# Mutating a minibinder against Anopheles peptidyl-tRNA hydrolase

The binder covered a mostly helical surface of Anopheles peptidyl-tRNA hydrolase. The target's N-terminal helix presented a hydrophobic face of phenylalanine and leucines, a second helical stretch offered small alanines, and a third carried acidic side chains.

Target sequence: MRAFRTLLAVLGRDDPLKMVLVVRTDLGLKKGKIASQCAHAAVMCCMRAATAGSDTHRLLDSWLAQGQPKIVLRVDGSEELHLLTQRATAAGVIAEIVRDAGRTQVASGTETVLGLGPERSEVIDTLVGNLKLL

Starting minibinder, 92 residues: SALAGFTQEELEMEALASPLLLIFKKGRRAKIADGLSTLSPAQLREFYREAREIYRVLEEKLGNSEEKSARNLVRDFRRLLGFITDYYRRNQ

Predicted complex (target, then binder):
Amino acid sequence: MRAFRTLLAVLGRDDPLKMVLVVRTDLGLKKGKIASQCAHAAVMCCMRAATAGSDTHRLLDSWLAQGQPKIVLRVDGSEELHLLTQRATAAGVIAEIVRDAGRTQVASGTETVLGLGPERSEVIDTLVGNLKLL
Amino acid sequence: SALAGFTQEELEMEALASPLLLIFKKGRRAKIADGLSTLSPAQLREFYREAREIYRVLEEKLGNSEEKSARNLVRDFRRLLGFITDYYRRNQ
Repeated sequence: MRAFRTLLAVLGRDDPLKMVLVVRTDLGLKKGKIASQCAHAAVMCCMRAATAGSDTHRLLDSWLAQGQPKIVLRVDGSEELHLLTQRATAAGVIAEIVRDAGRTQVASGTETVLGLGPERSEVIDTLVGNLKLL
Repeated sequence: SALAGFTQEELEMEALASPLLLIFKKGRRAKIADGLSTLSPAQLREFYREAREIYRVLEEKLGNSEEKSARNLVRDFRRLLGFITDYYRRNQ
């Protein structure tokens, strides 16, 4: 699939970048917990992007320069979250699952938010284009 | 989900196909053709072979799916492959 990747890189040059934060709505998390878990996911994605190699670091730097655009989306439960993580990994998109420490509202280790990217918006939209805003 | 039971390799093929298919479905064929024009003859030949392989996998896995969205994906990729085939033949 090398030639296919080469074409995609050419077509995606200068495309807008974004990060997506996917929240489980089946947990009934309050707004403050959602906000802190989304912030956690964003930090995890950024830390991984900074250390994962020169191409991902370049995407990180470009996304930062564009003002760090973020979109918060929702899914109904853990099954959809896990399938999305698998698809993101297969696409070469950074995917980080936040697990709650068990201090408030949910059991320890509960998966709450999936962070995706930063990545080209066109690539992320193939993964999450059918999801609704939180 | 229509993608449940895909191997990691098959998920990778779907992930490669989806961005190009999105550009194509938006009617941006000139952008695709411009990108293809940057490939060497050997790269273009390899790309065409890879596109056919992706289609073969998608058709095998999703061609008879009960999910309409899965069948639509196969149909839409077939149309994209038709465009790629026409481009390839014209640029031999």

All structures and outcomes here come from computed predictions of the interface, with no affinity measured. Residues belong to the binder unless marked as the target's.

At the start, binder helix 1 touched all three stretches, with L16 and L20 against target F4. Helix 3 added F47 and I54 to that cluster, while E50 hydrogen-bonded to the backbone of the target's first four residues. Each step mutated the best design so far, called the parent.

## Step 1: I23R

I23R was predicted to be helpful and was carried forward. In helix 1, the isoleucine had rested against target L11 and E122. Arginine kept both contacts, hydrogen-bonded to the backbone of target L11 and formed salt bridges with target D15 and E122, while K31 gave up its contacts with target L11 and D15. A long, positive side chain probably suited this leucine flanked by acids.

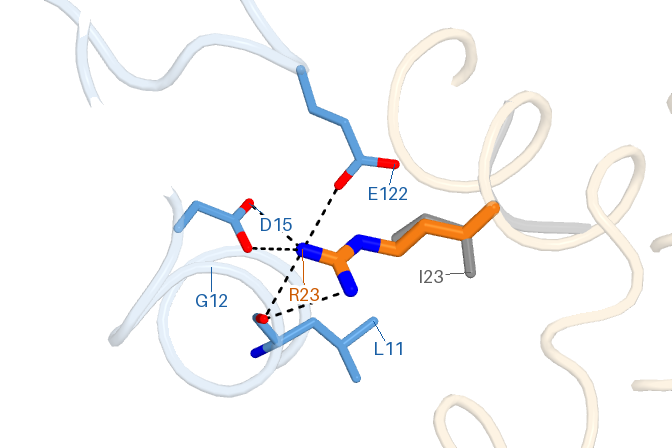
I23R near target L11, G12, D15 and E122, with the old side chain gray, the new one orange and target residues blue. In every panel, a dashed line is a polar contact in that particular model; the text counts only contacts that most of the models share.

## Step 2: L39F

L39F scored level with the parent and was not kept. The loop leucine had only grazed target T6, whereas phenylalanine lay against target A3, T6 and L7. Covering more of that helix brought no predicted benefit.

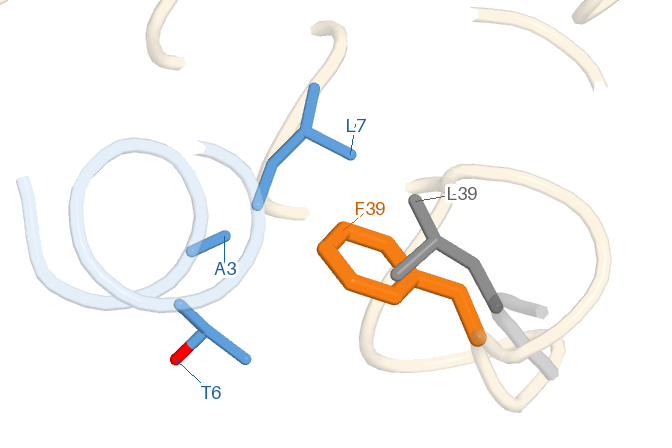
L39F with target A3, T6 and L7.

## Step 3: E12L + L22R

With E12L + L22R, computed binding went down sharply, and the pair was dropped. In helix 1, position 12 shifted from target A90 to A91, and R22 made a salt bridge with target E122, which the leucine had hardly reached. Meanwhile L3 left target R87, and S18 and P19 left target T126. This step alone could not divide the blame between the mutations.

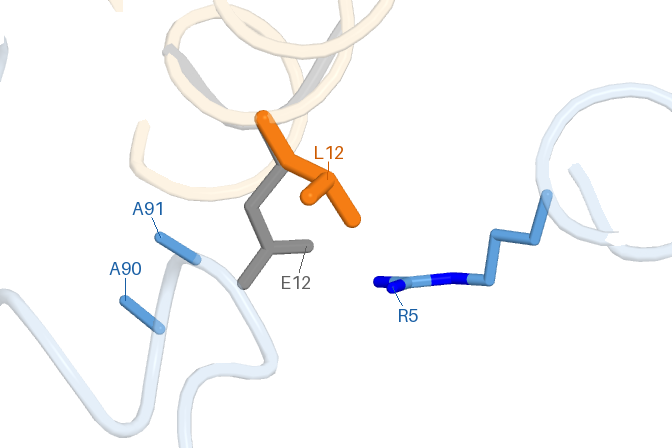
E12L with target R5, A90 and A91, the old binder superposed on the new pose.

## Step 4: A51N

A51N was predicted to be harmless, though no improvement, so the parent stayed. Asparagine in helix 3 settled against target F4, which alanine had only brushed. A17 and L22 also gained contacts, while L16 lost target R5.

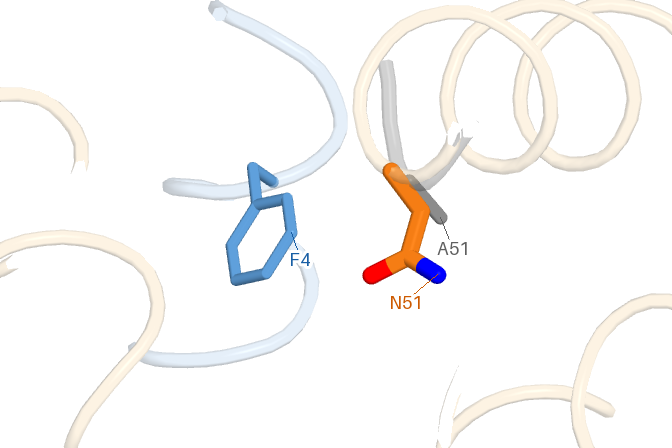
A51N beside target F4.

## Step 5: F77Y

F77Y scored above the parent and replaced it. Neither ring at this helix 4 position made lasting contact with the target. Elsewhere, L22 came to rest on target D125 and T126, and M13 left target M1. The added hydroxyl may have acted through the binder's own fold, but the contacts do not establish how.

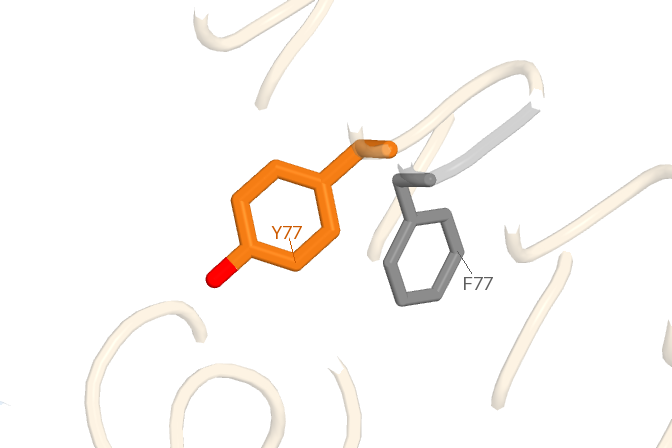
F77Y, with no target residue near enough to draw.

## Step 6: L22R

L22R alone scored far below the parent and was discarded. Leucine had lain across target D125 and T126; arginine held only the aspartate, now with a salt bridge. Both designs carrying R22 thus paired it with an acid and fell steeply, suggesting that a compact nonpolar side chain was worth more here than a charge pair.

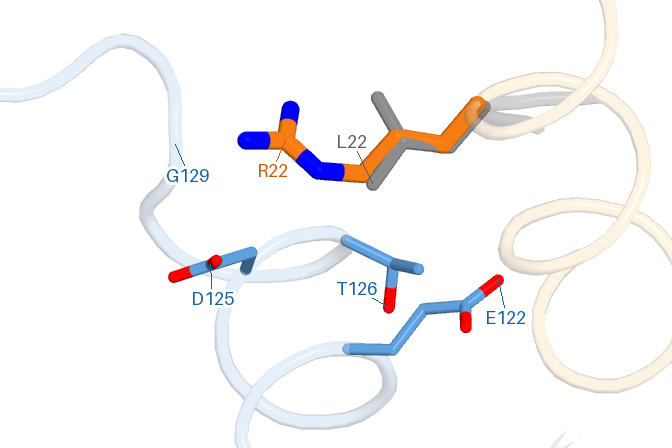
L22R with target E122, D125, T126 and G129.

## Step 7: P19Q

Computed binding went up with P19Q, which joined the parent. Proline had touched target T126, while glutamine reached target L8 and V123. Neighboring L20 also gained target L8, E12 formed a salt bridge with target R5 and M13 regained target M1, although L22 and R23 each lost some packing. Removing a proline restores a backbone NH, so helix 1 may have seated better as well as gaining reach.

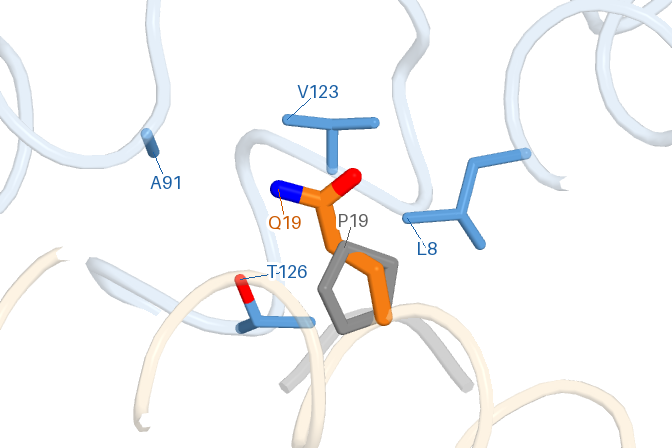
P19Q among target L8, A91, V123 and T126.

## Step 8: Q19R + L73F

Q19R + L73F was predicted to be very harmful and was rejected. Arginine retained the contacts with target L8 and V123 but brought its charge near target R120, and L22 lost target T126. Position 73, in helix 4, had no consistent target contact either way. Repulsion or altered packing within the binder could have contributed.

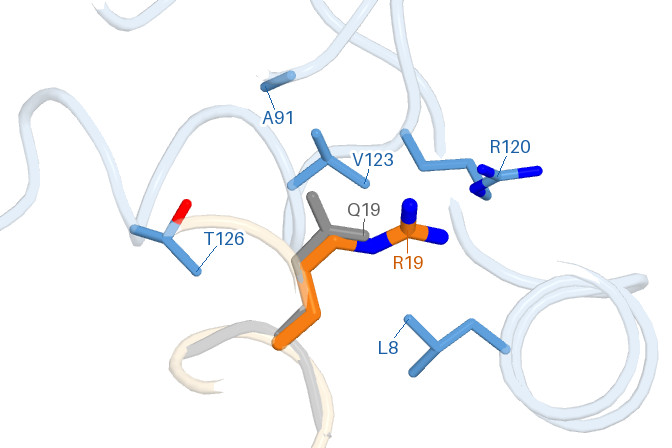
Q19R with target L8, A91, R120, V123 and T126.

## Step 9: K26F

K26F sent computed binding far down, so the lysine stayed. It had formed a salt bridge from helix 1 to target E122, whereas phenylalanine found no stable partner. R28 lost its bridge to the same acid, E12 left target A90 and L22 left target T126. Such scattered losses suggest that the bulky ring disturbed the seating of the helix.

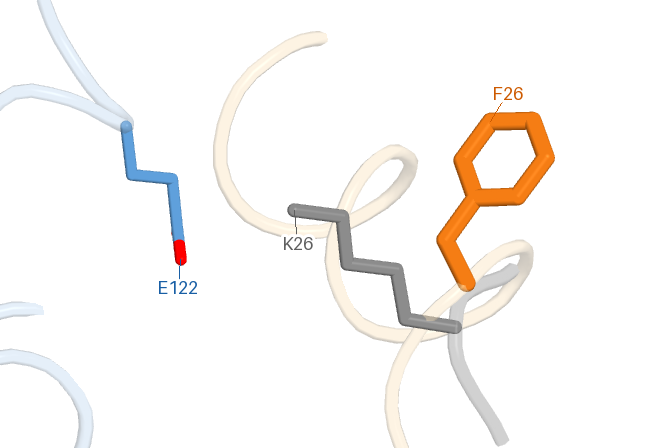
K26F and target E122.

## Step 10: Q19R

Q19R by itself scored far below the parent and was dropped, showing that L73F was not needed for a steep fall. Arginine again kept target L8 and V123, and L22 again lost target T126. The close approach to target R120 did not recur, so a poor fit of the longer side chain seems likelier than repulsion alone.

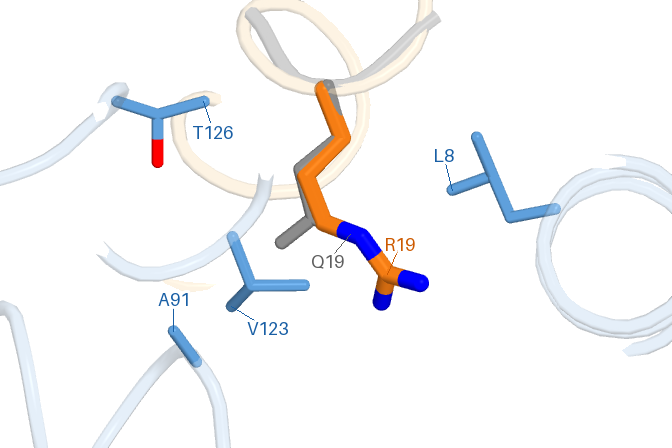
Q19R with target L8, A91, V123 and T126.

## Step 11: F47Y

F47Y left computed binding essentially unchanged and was not adopted. Both rings, projecting from helix 3, sat against target A3, F4 and L7. The site apparently had room for the hydroxyl but little use for it.

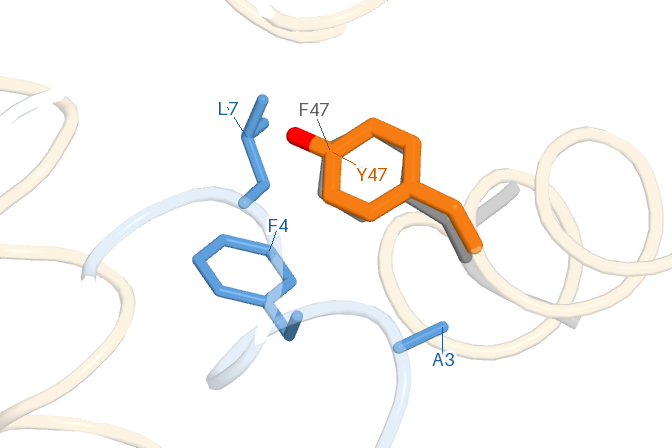
F47Y with target A3, F4 and L7.

## Step 12: F6L + M13L

F6L + M13L was predicted to be helpful, and both mutations were kept. Loop position 6 had no persistent target contact before or after, and L13 in helix 1 met target M1 as methionine had. A51 gained target F4, while E12 lost its bridge to target R5 and L16 lost target L8. These contacts do not explain the gain, and neither mutation can be credited alone.

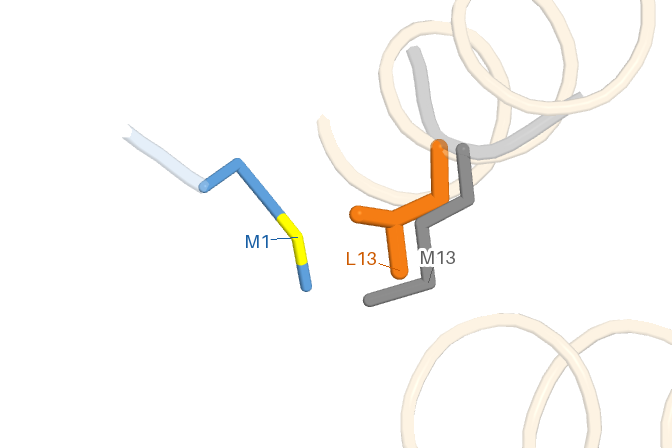
M13L beside target M1.

## Step 13: A51S

A51S scored about the same as the parent, which was retained. Serine scarcely reached target F4, where alanine had been in contact. Together with A51N, this suggested that touching the ring from position 51 mattered little.

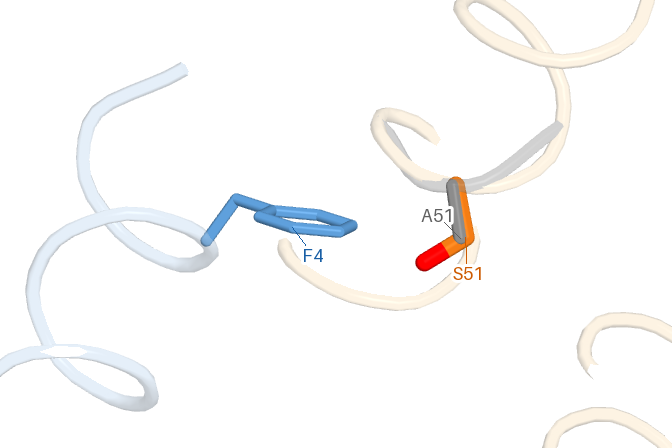
A51S and target F4.

## Step 14: E50Q

E50Q was predicted to be harmless but was not carried forward. Glutamate had hydrogen-bonded to the backbone of target M1, R2, A3 and F4, a natural arrangement where a helix begins and exposes its NH groups. Glutamine kept the bonds to target A3 and F4 and the same packing, so the charge appeared dispensable.

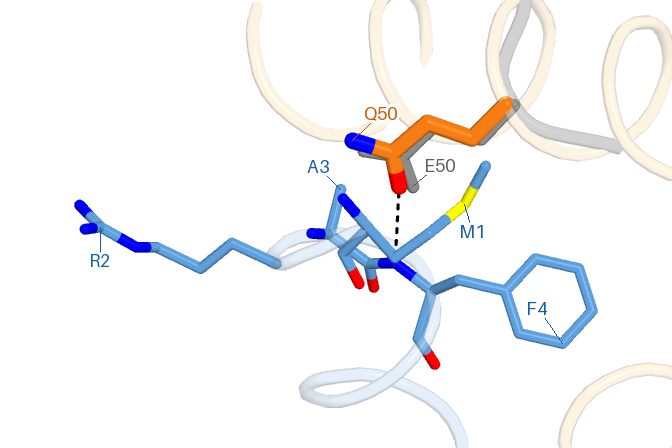
E50Q with target M1, R2, A3 and F4.

## Step 15: A15T

A15T scored below the parent and was set aside. Alanine in helix 1 had faced target A91; threonine touched target A90 too, and Q19 gained target T126. Despite the added contacts, a branched, polar side chain probably fitted less well against these alanines, and threonine also favors helices less.

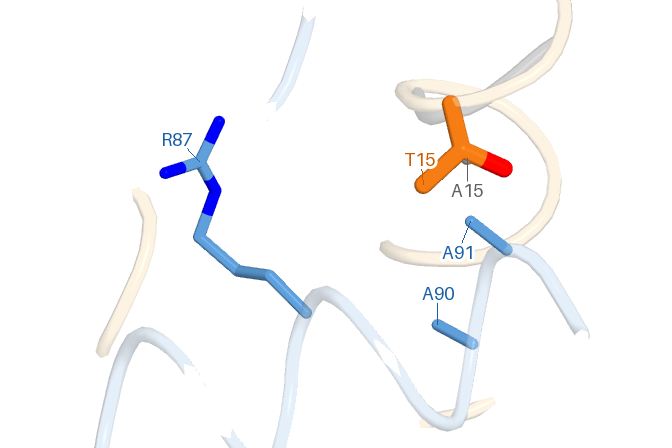
A15T with target R87, A90 and A91.

## Step 16: K26R

Computed binding held steady with K26R, and the parent stood. Arginine preserved the salt bridge to target E122 and added one to target D125, apparently without benefit.

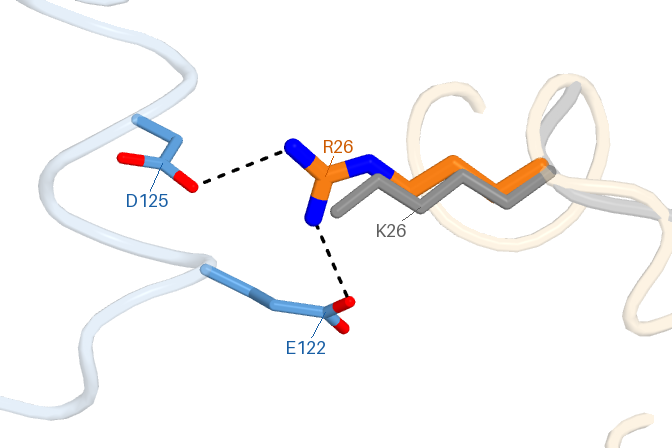
K26R with target E122 and D125.

## Step 17: R28P

R28P scored on a par with the parent and was not kept. Proline removed this loop's salt bridge to target E122, and the bridge from K26 vanished too. Both therefore looked expendable, making their loss an unlikely explanation for the K26F result.

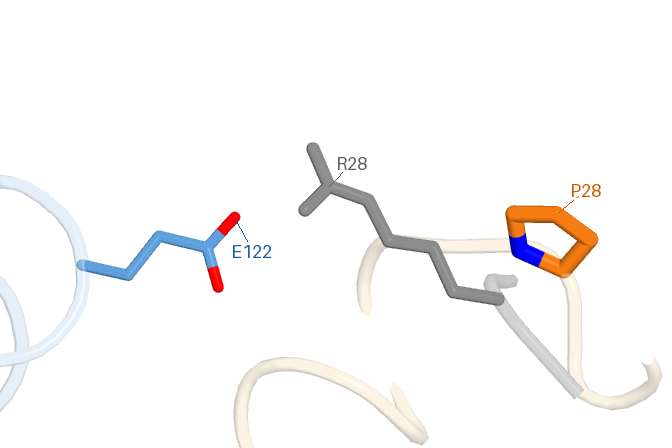
R28P and target E122.

## Step 18: K26N

K26N was predicted to be neutral, leaving the parent in place. Asparagine only skimmed target E122, without the lysine's salt bridge, and A51 lost target F4. Position 26 thus accepted polar residues with or without charge, pointing to phenylalanine's ring or hydrophobicity as its problem.

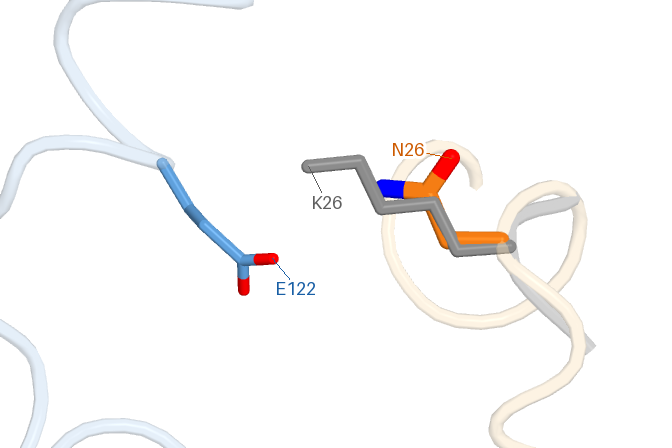
K26N and target E122.

## The final design and what the target wants

The best design came from step 12 and carried F6L + M13L + P19Q + I23R + F77Y. It scored far above the start, with a confidently predicted interface.

Final sequence: SALAGLTQEELELEALASQLLLRFKKGRRAKIADGLSTLSPAQLREFYREAREIYRVLEEKLGNSEEKSARNLVRDYRRLLGFITDYYRRNQ

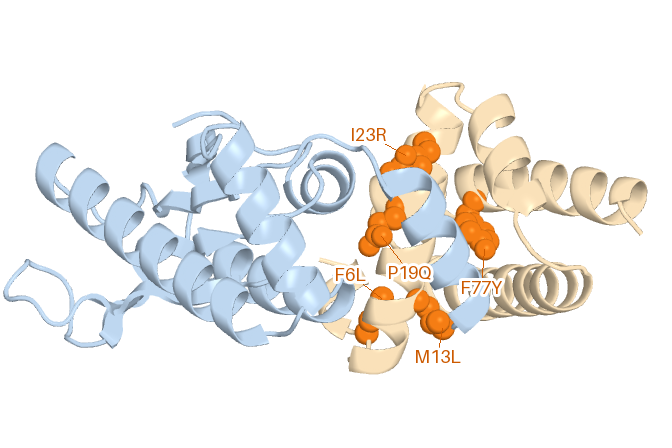
The final complex, with the target pale blue, the binder pale orange and side chains that differ from the start as orange spheres.

The predictions favor a hydrophobic cover over the target's N-terminal helix, with L16, L20, F47 and I54 around target F4, L36 on target L7 and L13 on target M1. Most of these positions were never varied, so their importance is inferred from contacts. Position 47 can be phenylalanine or tyrosine, and either glutamate or glutamine at 50 can accept the target's backbone hydrogen bonds.

Along helix 1, they favor a small alanine at 15, glutamine at 19 against target L8 and V123, leucine at 22 against target T126, and arginine at 23 between target D15 and E122. Position 26 is best kept polar, and tyrosine is preferred to phenylalanine at 77, away from the interface.

They disfavor threonine at 15, arginine at 19 or 22, and phenylalanine at 26. Every large fall in computed binding coincided with lost packing on target T126, so preserving the fit of helix 1 there looks more valuable than adding salt bridges at positions 22, 26 or 28.